User: How can a nanobody grip a surface that mixes charged side chains with exposed hydrophobic ones on strands, loops and helices? The target is a bacterial mRNA interferase.

Target: MHKEARRGDIWYVDWSPGRGSEQTGLRPAVIIQTDAANCNPRYPNTIVLTISTKGKAVPFHVPVNPSGGNGLQEKSFVKCEQILTISKERLIRRAGCLDDEQMEVVAAAIRRVLET

Starting nanobody: QVQLVESGGGLVQAGGSLRLSCAASGFMKNIILNRWYRQAPGKEREWVAAINRKGGYTYYADSVKGRFTISRDNAKNTVYLQMNSLKPEDTAVYYCNVVIELQNKPFVEYWGQGTQVTVSA

Here is the predicted structure of the unmutated complex.
Amino acid sequence: MHKEARRGDIWYVDWSPGRGSEQTGLRPAVIIQTDAANCNPRYPNTIVLTISTKGKAVPFHVPVNPSGGNGLQEKSFVKCEQILTISKERLIRRAGCLDDEQMEVVAAAIRRVLET
Amino acid sequence: QVQLVESGGGLVQAGGSLRLSCAASGFMKNIILNRWYRQAPGKEREWVAAINRKGGYTYYADSVKGRFTISRDNAKNTVYLQMNSLKPEDTAVYYCNVVIELQNKPFVEYWGQGTQVTVSA
Repeated sequence: MHKEARRGDIWYVDWSPGRGSEQTGLRPAVIIQTDAANCNPRYPNTIVLTISTKGKAVPFHVPVNPSGGNGLQEKSFVKCEQILTISKERLIRRAGCLDDEQMEVVAAAIRRVLET
Repeated sequence: QVQLVESGGGLVQAGGSLRLSCAASGFMKNIILNRWYRQAPGKEREWVAAINRKGGYTYYADSVKGRFTISRDNAKNTVYLQMNSLKPEDTAVYYCNVVIELQNKPFVEYWGQGTQVTVSA
């Protein structure tokens, strides 16, 4: 019951067999699912946005610079249109988290992409 | 500096079972993930199963769920793949893989040389 994966966290996720077939297949993602579900051991999944170093000049690719708090190693983009449900078992290593201001920007981008 | 050696492959009839072993030697500190992959002739390598070292969680490709079980013996530094109810489409070279977290570095993975599994009709 471990898991302390919480909304706003950045985790390295094992995307096997899909996405990111370079290197180890471990790529970062930010958790956007509500903590009521994240912290419930009867809910086996979480919802994330992918993070990559390759972004486009579009409003729903939110740039994030490396920091001690977020654990990213280079400038990256939170891809707010890439909304994925994954098993909590695939969360391999916590890198850190986005701060509240960055999460506000991400939340706004999600609402825009989903027209809510 | 991790060396991985797979064993336990062979020829088996459909419906049979095999257990593959992956023995690790060398520097094994901070292994965070052990995986099995397979590659059939003329196809891309595909992921089969994983075991998360820290939590002991296991997860599988849909094509093998319920038939294959990954497990780990830490005393022997060995990961196993128990393969039951084998089908001809399971025929492939099976590779083991480990992911190691290095301090302040990206993850590094190591691969074994593979072991052949052939399932006859």

Reply: It has to cover greasy patches while giving buried polar groups partners. Nothing here is measured: structures and outcomes alike come from computer prediction. Numbering is sequential along each chain, not an antibody scheme. Each design is compared with the reference, the best so far.

User: Binder E109, in CDR3, rests on target T24. Does E109Y tend to improve or spoil binding?

Reply: It is predicted to spoil it. No reliable pose emerges; perhaps the ring is too bulky here.

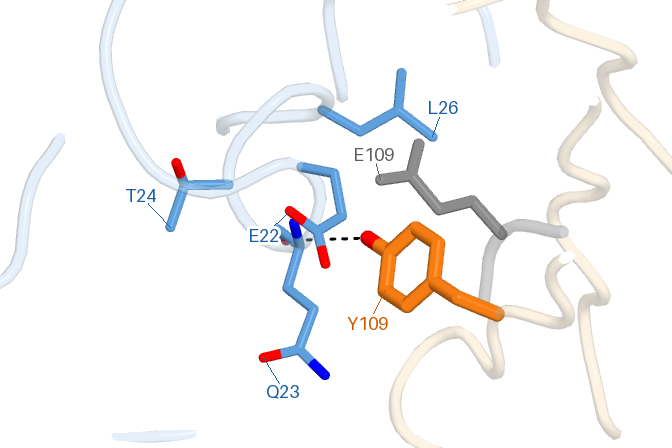
E109Y near target Q23 and T24, with the old side chain gray, the new orange and target residues blue. Each close-up shows one of several predicted models, with close polar atoms joined by dashes; some don't hold up in repeat predictions, and the text doesn't count them.

User: CDR1's I32 lies against target I92. Does I32G make a better binder?

Reply: No, a far worse one in the model, with no dependable placement. Glycine probably gives up hydrophobic contact and loosens the loop.

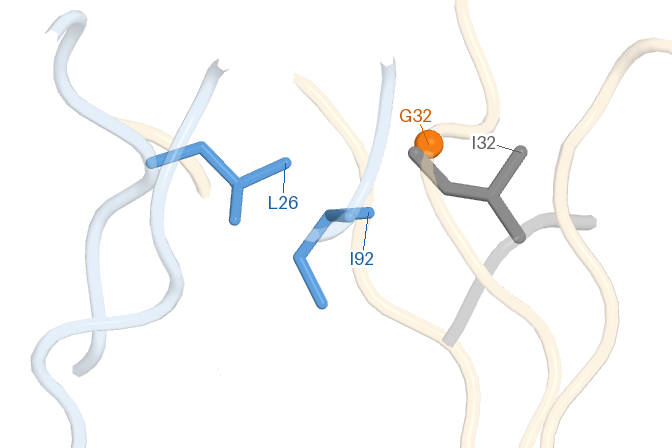
I32G beside target L26 and I92.

User: CDR2's Y59 hydrogen-bonds to target D14 and packs against D14, E89 and R90. Does Y59K weaken or strengthen the association?

Reply: It weakens it greatly in the prediction, leaving the pose uncertain. Despite the nearby acids, a positive charge apparently cannot replace the ring and hydroxyl.

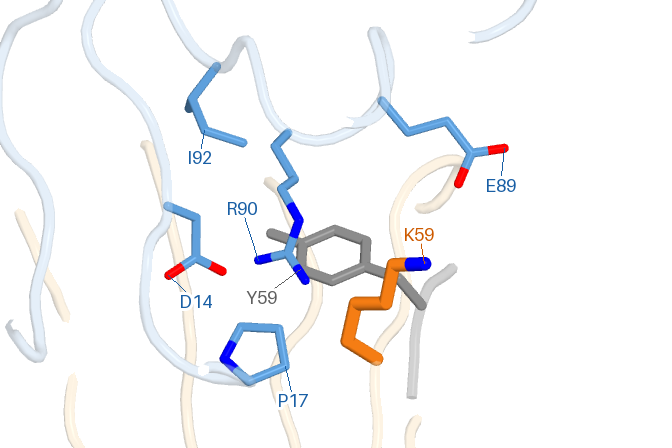
Y59K with target D14, E89 and R90.

User: Does E109N, at the contact with target T24, help or hurt?

Reply: It seems to do neither, computationally. Asparagine only grazes T24. Binder V99 and F107 leave T24, while R35 packs against it and Y37 bonds to the target's Q23 backbone. The charge looks dispensable.

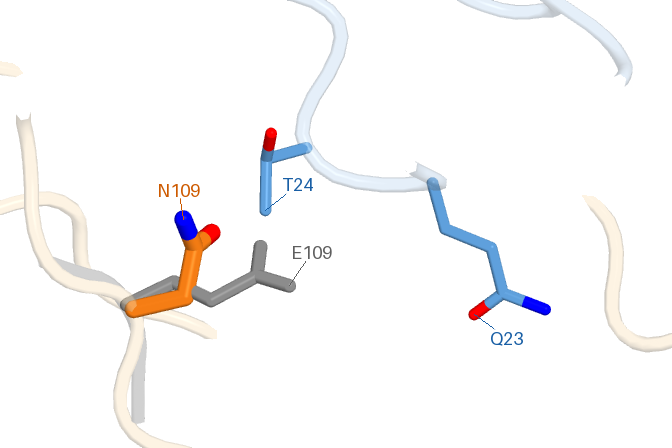
E109N near target Q23 and T24.

User: Is E109D, a shorter acid there, any better?

Reply: No, it is predicted to be about the same. Aspartate still rests on target T24, so glutamate's reach seems unnecessary.

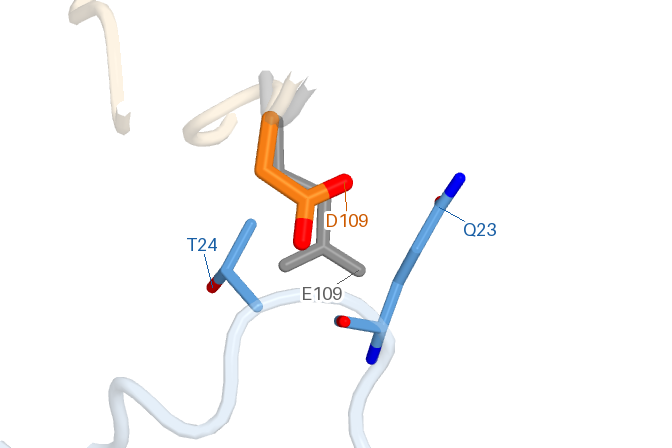
E109D near target Q23 and T24.

User: CDR3's F107 covers target Y12, T24 and L26. Does F107Q weaken or strengthen the association?

Reply: It is expected to weaken it severely, and no convincing pose remains. A polar amide is probably poor cover for that largely hydrophobic patch.

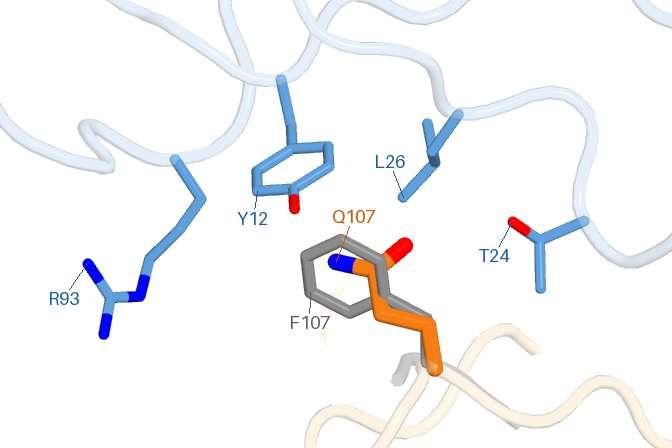
F107Q overlaid on the reference, with target Y12, T24 and L26.

User: CDR2's N52 skims target E89, L91 and I92. Does N52Y improve or spoil binding?

Reply: It spoils predicted binding badly, with no settled pose. There may be too little room for a ring.

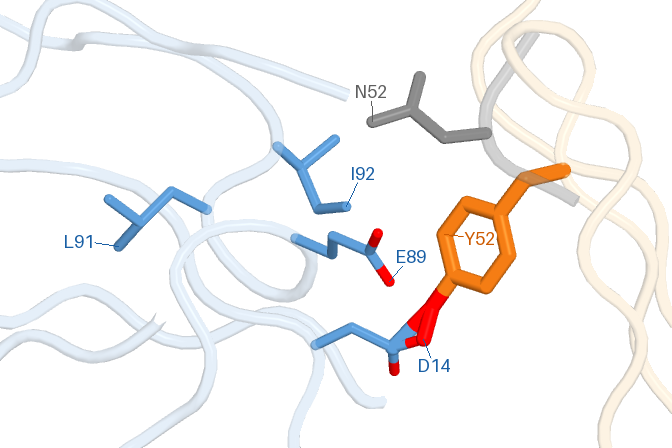
N52Y beside target E89, L91 and I92.

User: In CDR3, V99 sits on target T24 and N104 brushes Q73. Does V99N+N104Y make a better binder?

Reply: No, a much worse one by prediction, without a trustworthy pose. Losing valine's nonpolar contact could matter, but either substitution may be responsible.

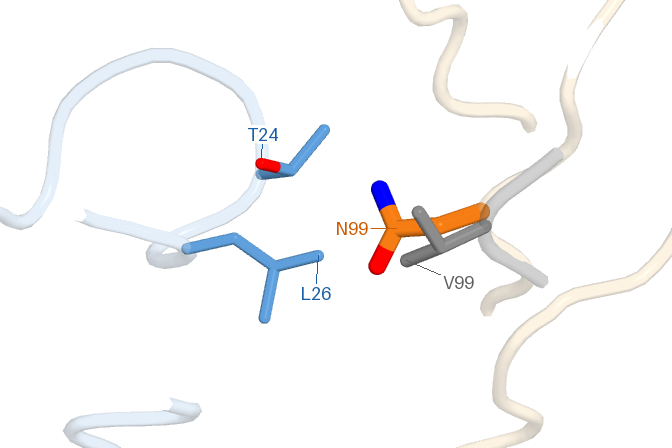
V99N overlaid on the reference, with target T24 and L26.

User: Y59 bonds to target D14, and CDR3's P106 grazes Q73. Does Y59R+P106Y weaken or strengthen the association?

Reply: It weakens it in the model, and placement is unreliable. That fits a need for tyrosine at 59, though P106Y clouds the reading.

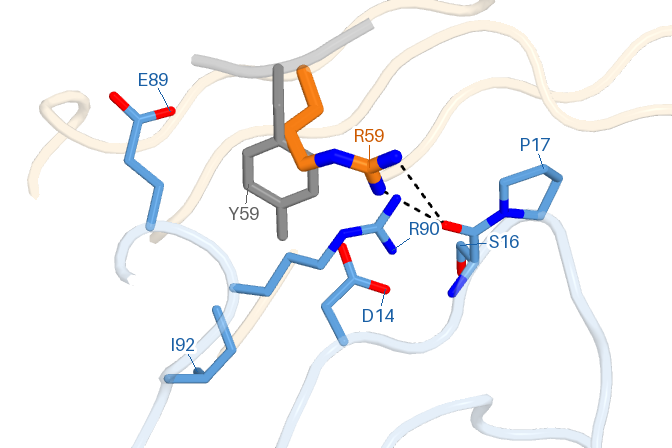
Y59R with target D14, E89 and R90.

User: N104 skims target Q73, and F107 covers Y12, T24 and L26. Does N104L+F107N help or hurt?

Reply: It is predicted to hurt greatly, leaving no clear pose. An amide at 107 again looks suspect, although leucine's share is unknown.

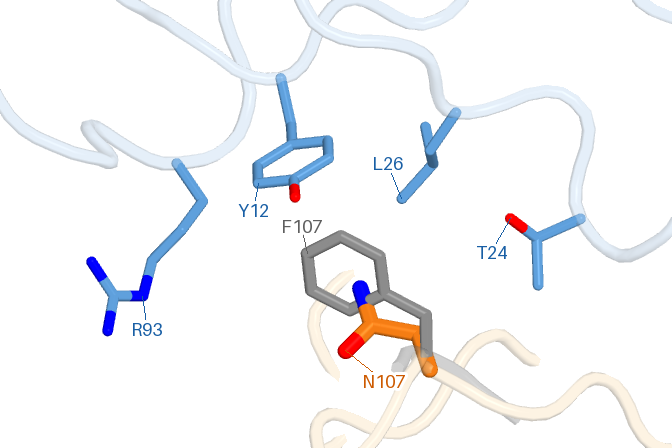
F107N overlaid on the reference, with target Y12, T24 and L26.

User: Is Y59Q+V108I better? Y59 meets target D14, E89 and R90, while CDR3's V108 hardly reaches T24.

Reply: No, far worse in the calculation, with an uncertain pose. Glutamine can hydrogen-bond but lacks the ring's broad face, a plausible cause that the pair cannot prove.

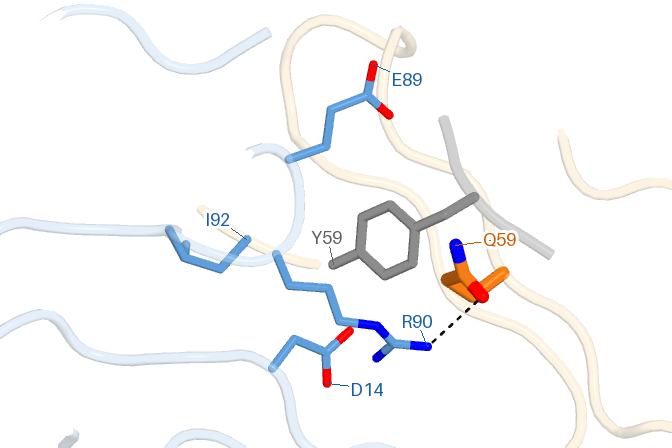
Y59Q with target D14, E89 and R90.

User: CDR2's G55 has no lasting target contact. Does G55S weaken or strengthen the association?

Reply: It is predicted to strengthen it, and this becomes the reference. Serine just brushes target H2. Binder N52 gains a hydrogen bond to the target's I92 backbone, while I32 eases off I92 and F107 leaves T24. Serine may act by shaping the loop.

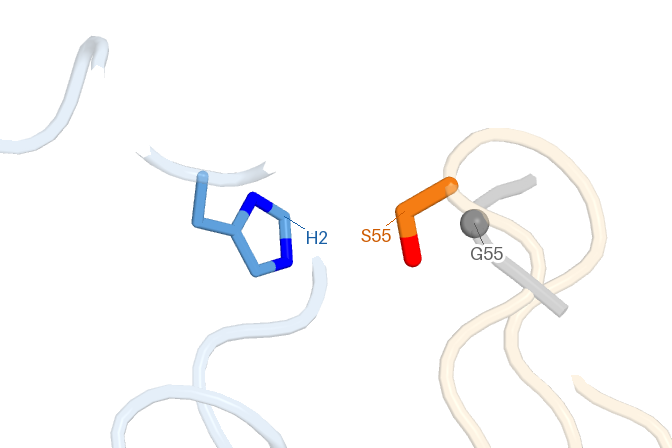
G55S near target H2.

User: E109 now has no steady target partner. Does E109S improve or spoil binding?

Reply: It seems to do neither in the model, so E109 stays. Serine bonds to the target's Q23 backbone and binder F107 regains T24, but N52 loses its bond, possibly an even trade.

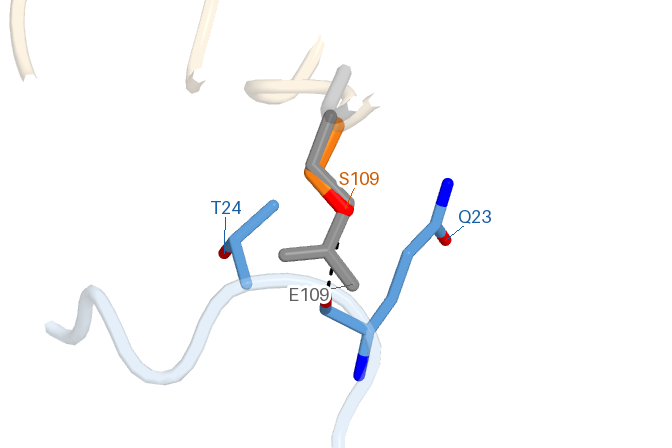
E109S near target Q23 and T24.

User: S55 lightly touches target H2. Does S55A make a better binder?

Reply: No, a worse one by prediction. Alanine has no steady contact, although binder Y37 and Y57 gain hydrogen bonds to target S16 and the M1 backbone, respectively. Serine's hydroxyl appears useful, but the contacts don't show why.

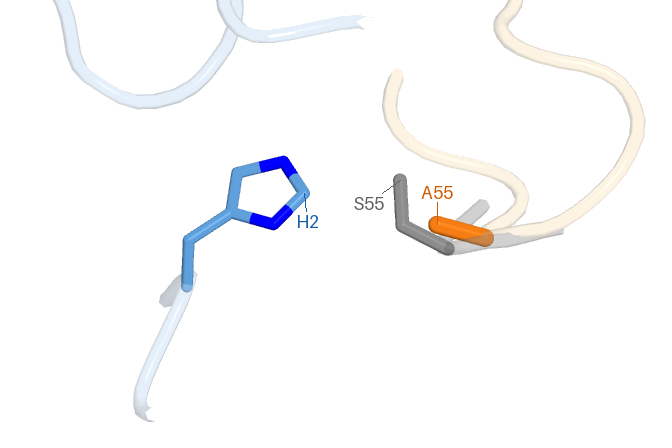
S55A near target H2.

User: I32 now grazes target L26 and I92, and CDR2's T58 grazes E89. Does I32M+T58L weaken or strengthen the association?

Reply: It weakens it sharply in the prediction. Methionine packs against target I92 and R93, while leucine still skims E89. Binder N52 swaps its I92 backbone bond for bonds to the E89 and L91 backbone, Y57 loses H2, and Y59 loses I92. CDR2 may be displaced, by either substitution.

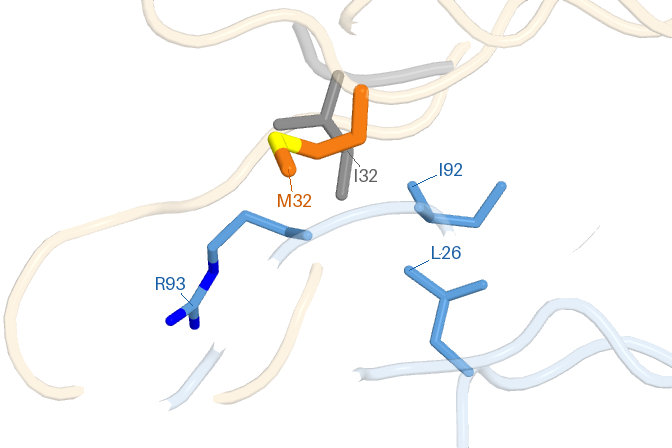
I32M beside target L26, I92 and R93.

User: CDR2's Y57 lies on target H2 and E89, and F107 on Y12 and L26. Does Y57F+F107W help or hurt?

Reply: It is expected to hurt considerably. The nanobody adopts a different pose, with F57 around target P63 and F77, and W107 around F60 and V113. Tryptophan's bulk or the missing hydroxyl might disfavor the original fit.

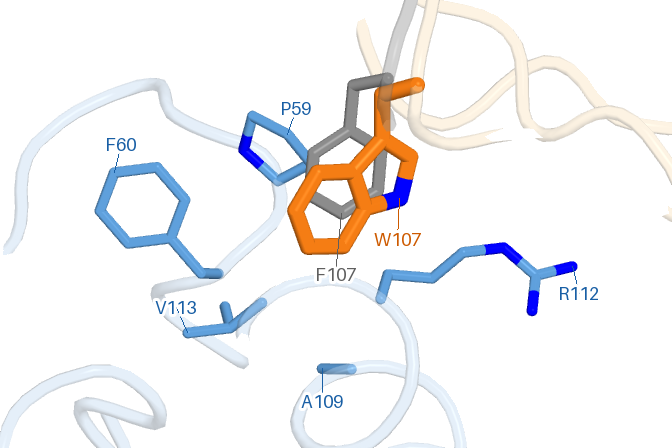
F107W with the old binder superimposed, beside target P59, F60, R112 and V113.

User: Is F107L+E109Q better? F107 covers target Y12 and L26, and E109 lacks a regular partner.

Reply: No, it is modelled as far worse. Leucine keeps target Y12 but loses L26, and glutamine bonds to T24. Contacts shift elsewhere too, with CDR2 losing some to target H2 and I92. Since 109 tolerates other polar residues, the lost ring is the likelier cause.

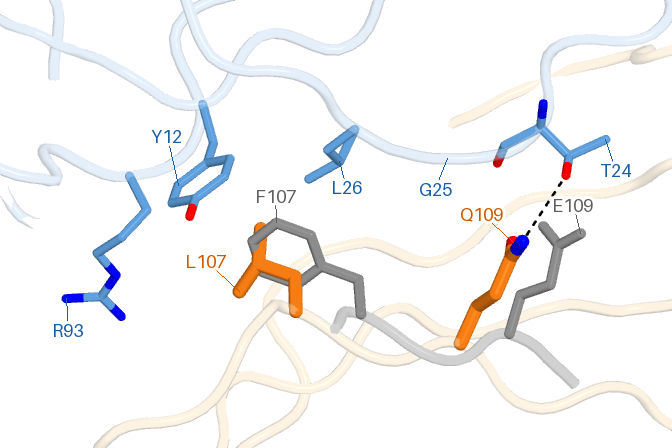
F107L+E109Q with target Y12, T24 and L26.

User: N52 hydrogen-bonds to the target's I92 backbone. Does N52D weaken or strengthen the association?

Reply: It greatly weakens the computed association, and no firm pose is found. Aspartate cannot donate a side-chain hydrogen bond, and target E89 may repel it.

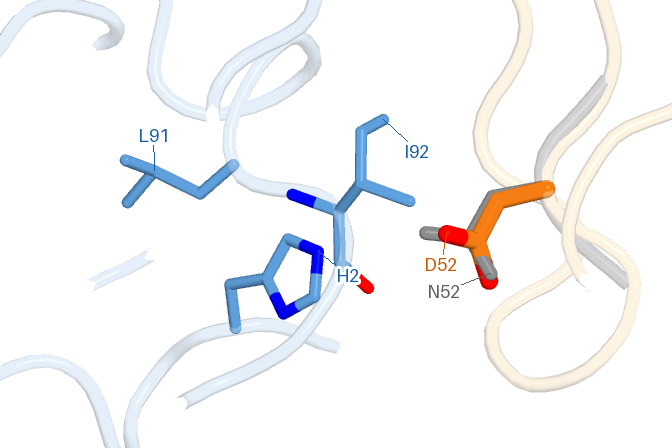
N52D overlaid on the reference, with target H2, L91 and I92.

User: CDR3's K105 and P106 both skim target Q73. Does K105Y+P106R improve or spoil binding?

Reply: It is predicted to improve it, and this becomes the reference. Tyrosine nestles against target Y12, G71, R93 and A95, bonding to the A95 backbone. Arginine has no steady contact. Binder F107 gains R93, and N52 loses its bond. Tyrosine plausibly extends the covered patch, though arginine could contribute by reshaping the loop.

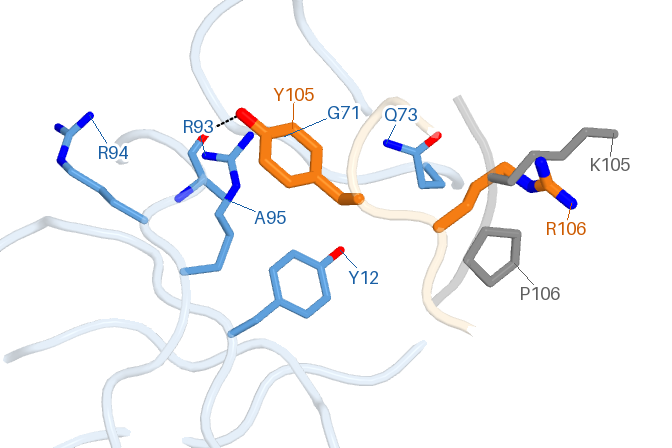
K105Y+P106R with the old binder superimposed, beside target Y12, G71, R93 and A95.

User: Which design is best overall?

Reply: The one carrying G55S+K105Y+P106R. It is predicted to be far better than the start, with moderate confidence in its interface.

Final nanobody: QVQLVESGGGLVQAGGSLRLSCAASGFMKNIILNRWYRQAPGKEREWVAAINRKSGYTYYADSVKGRFTISRDNAKNTVYLQMNSLKPEDTAVYYCNVVIELQNYRFVEYWGQGTQVTVSA

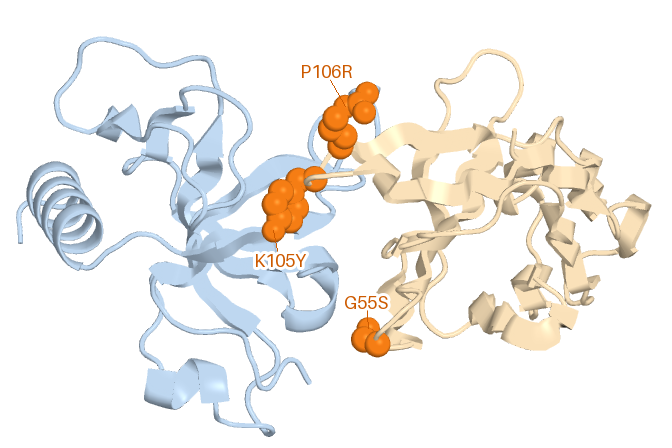
The final complex, with the target pale blue, the binder pale orange and substituted side chains as orange spheres.

User: What does this target want from a binder?

Reply: The predictions favor aromatic packing backed by polar anchors. Binder F107 covers target Y12, L26 and R93, Y105 adjoins it when paired with R106, and Y59 bonds to D14 while lying against E89 and R90. Hydrophobic I32 meets target I92. The binder's R35 and E101 form salt bridges with target D14 and R93, and its W47 covers S16 and P17, though these positions go untested.

In CDR2, the predictions favor asparagine at 52 and serine at 55, while 109 in CDR3 accepts several small polar residues. They argue against replacing Y59 or F107, glycine at 32, tyrosine or aspartate at 52, and tyrosine at 109.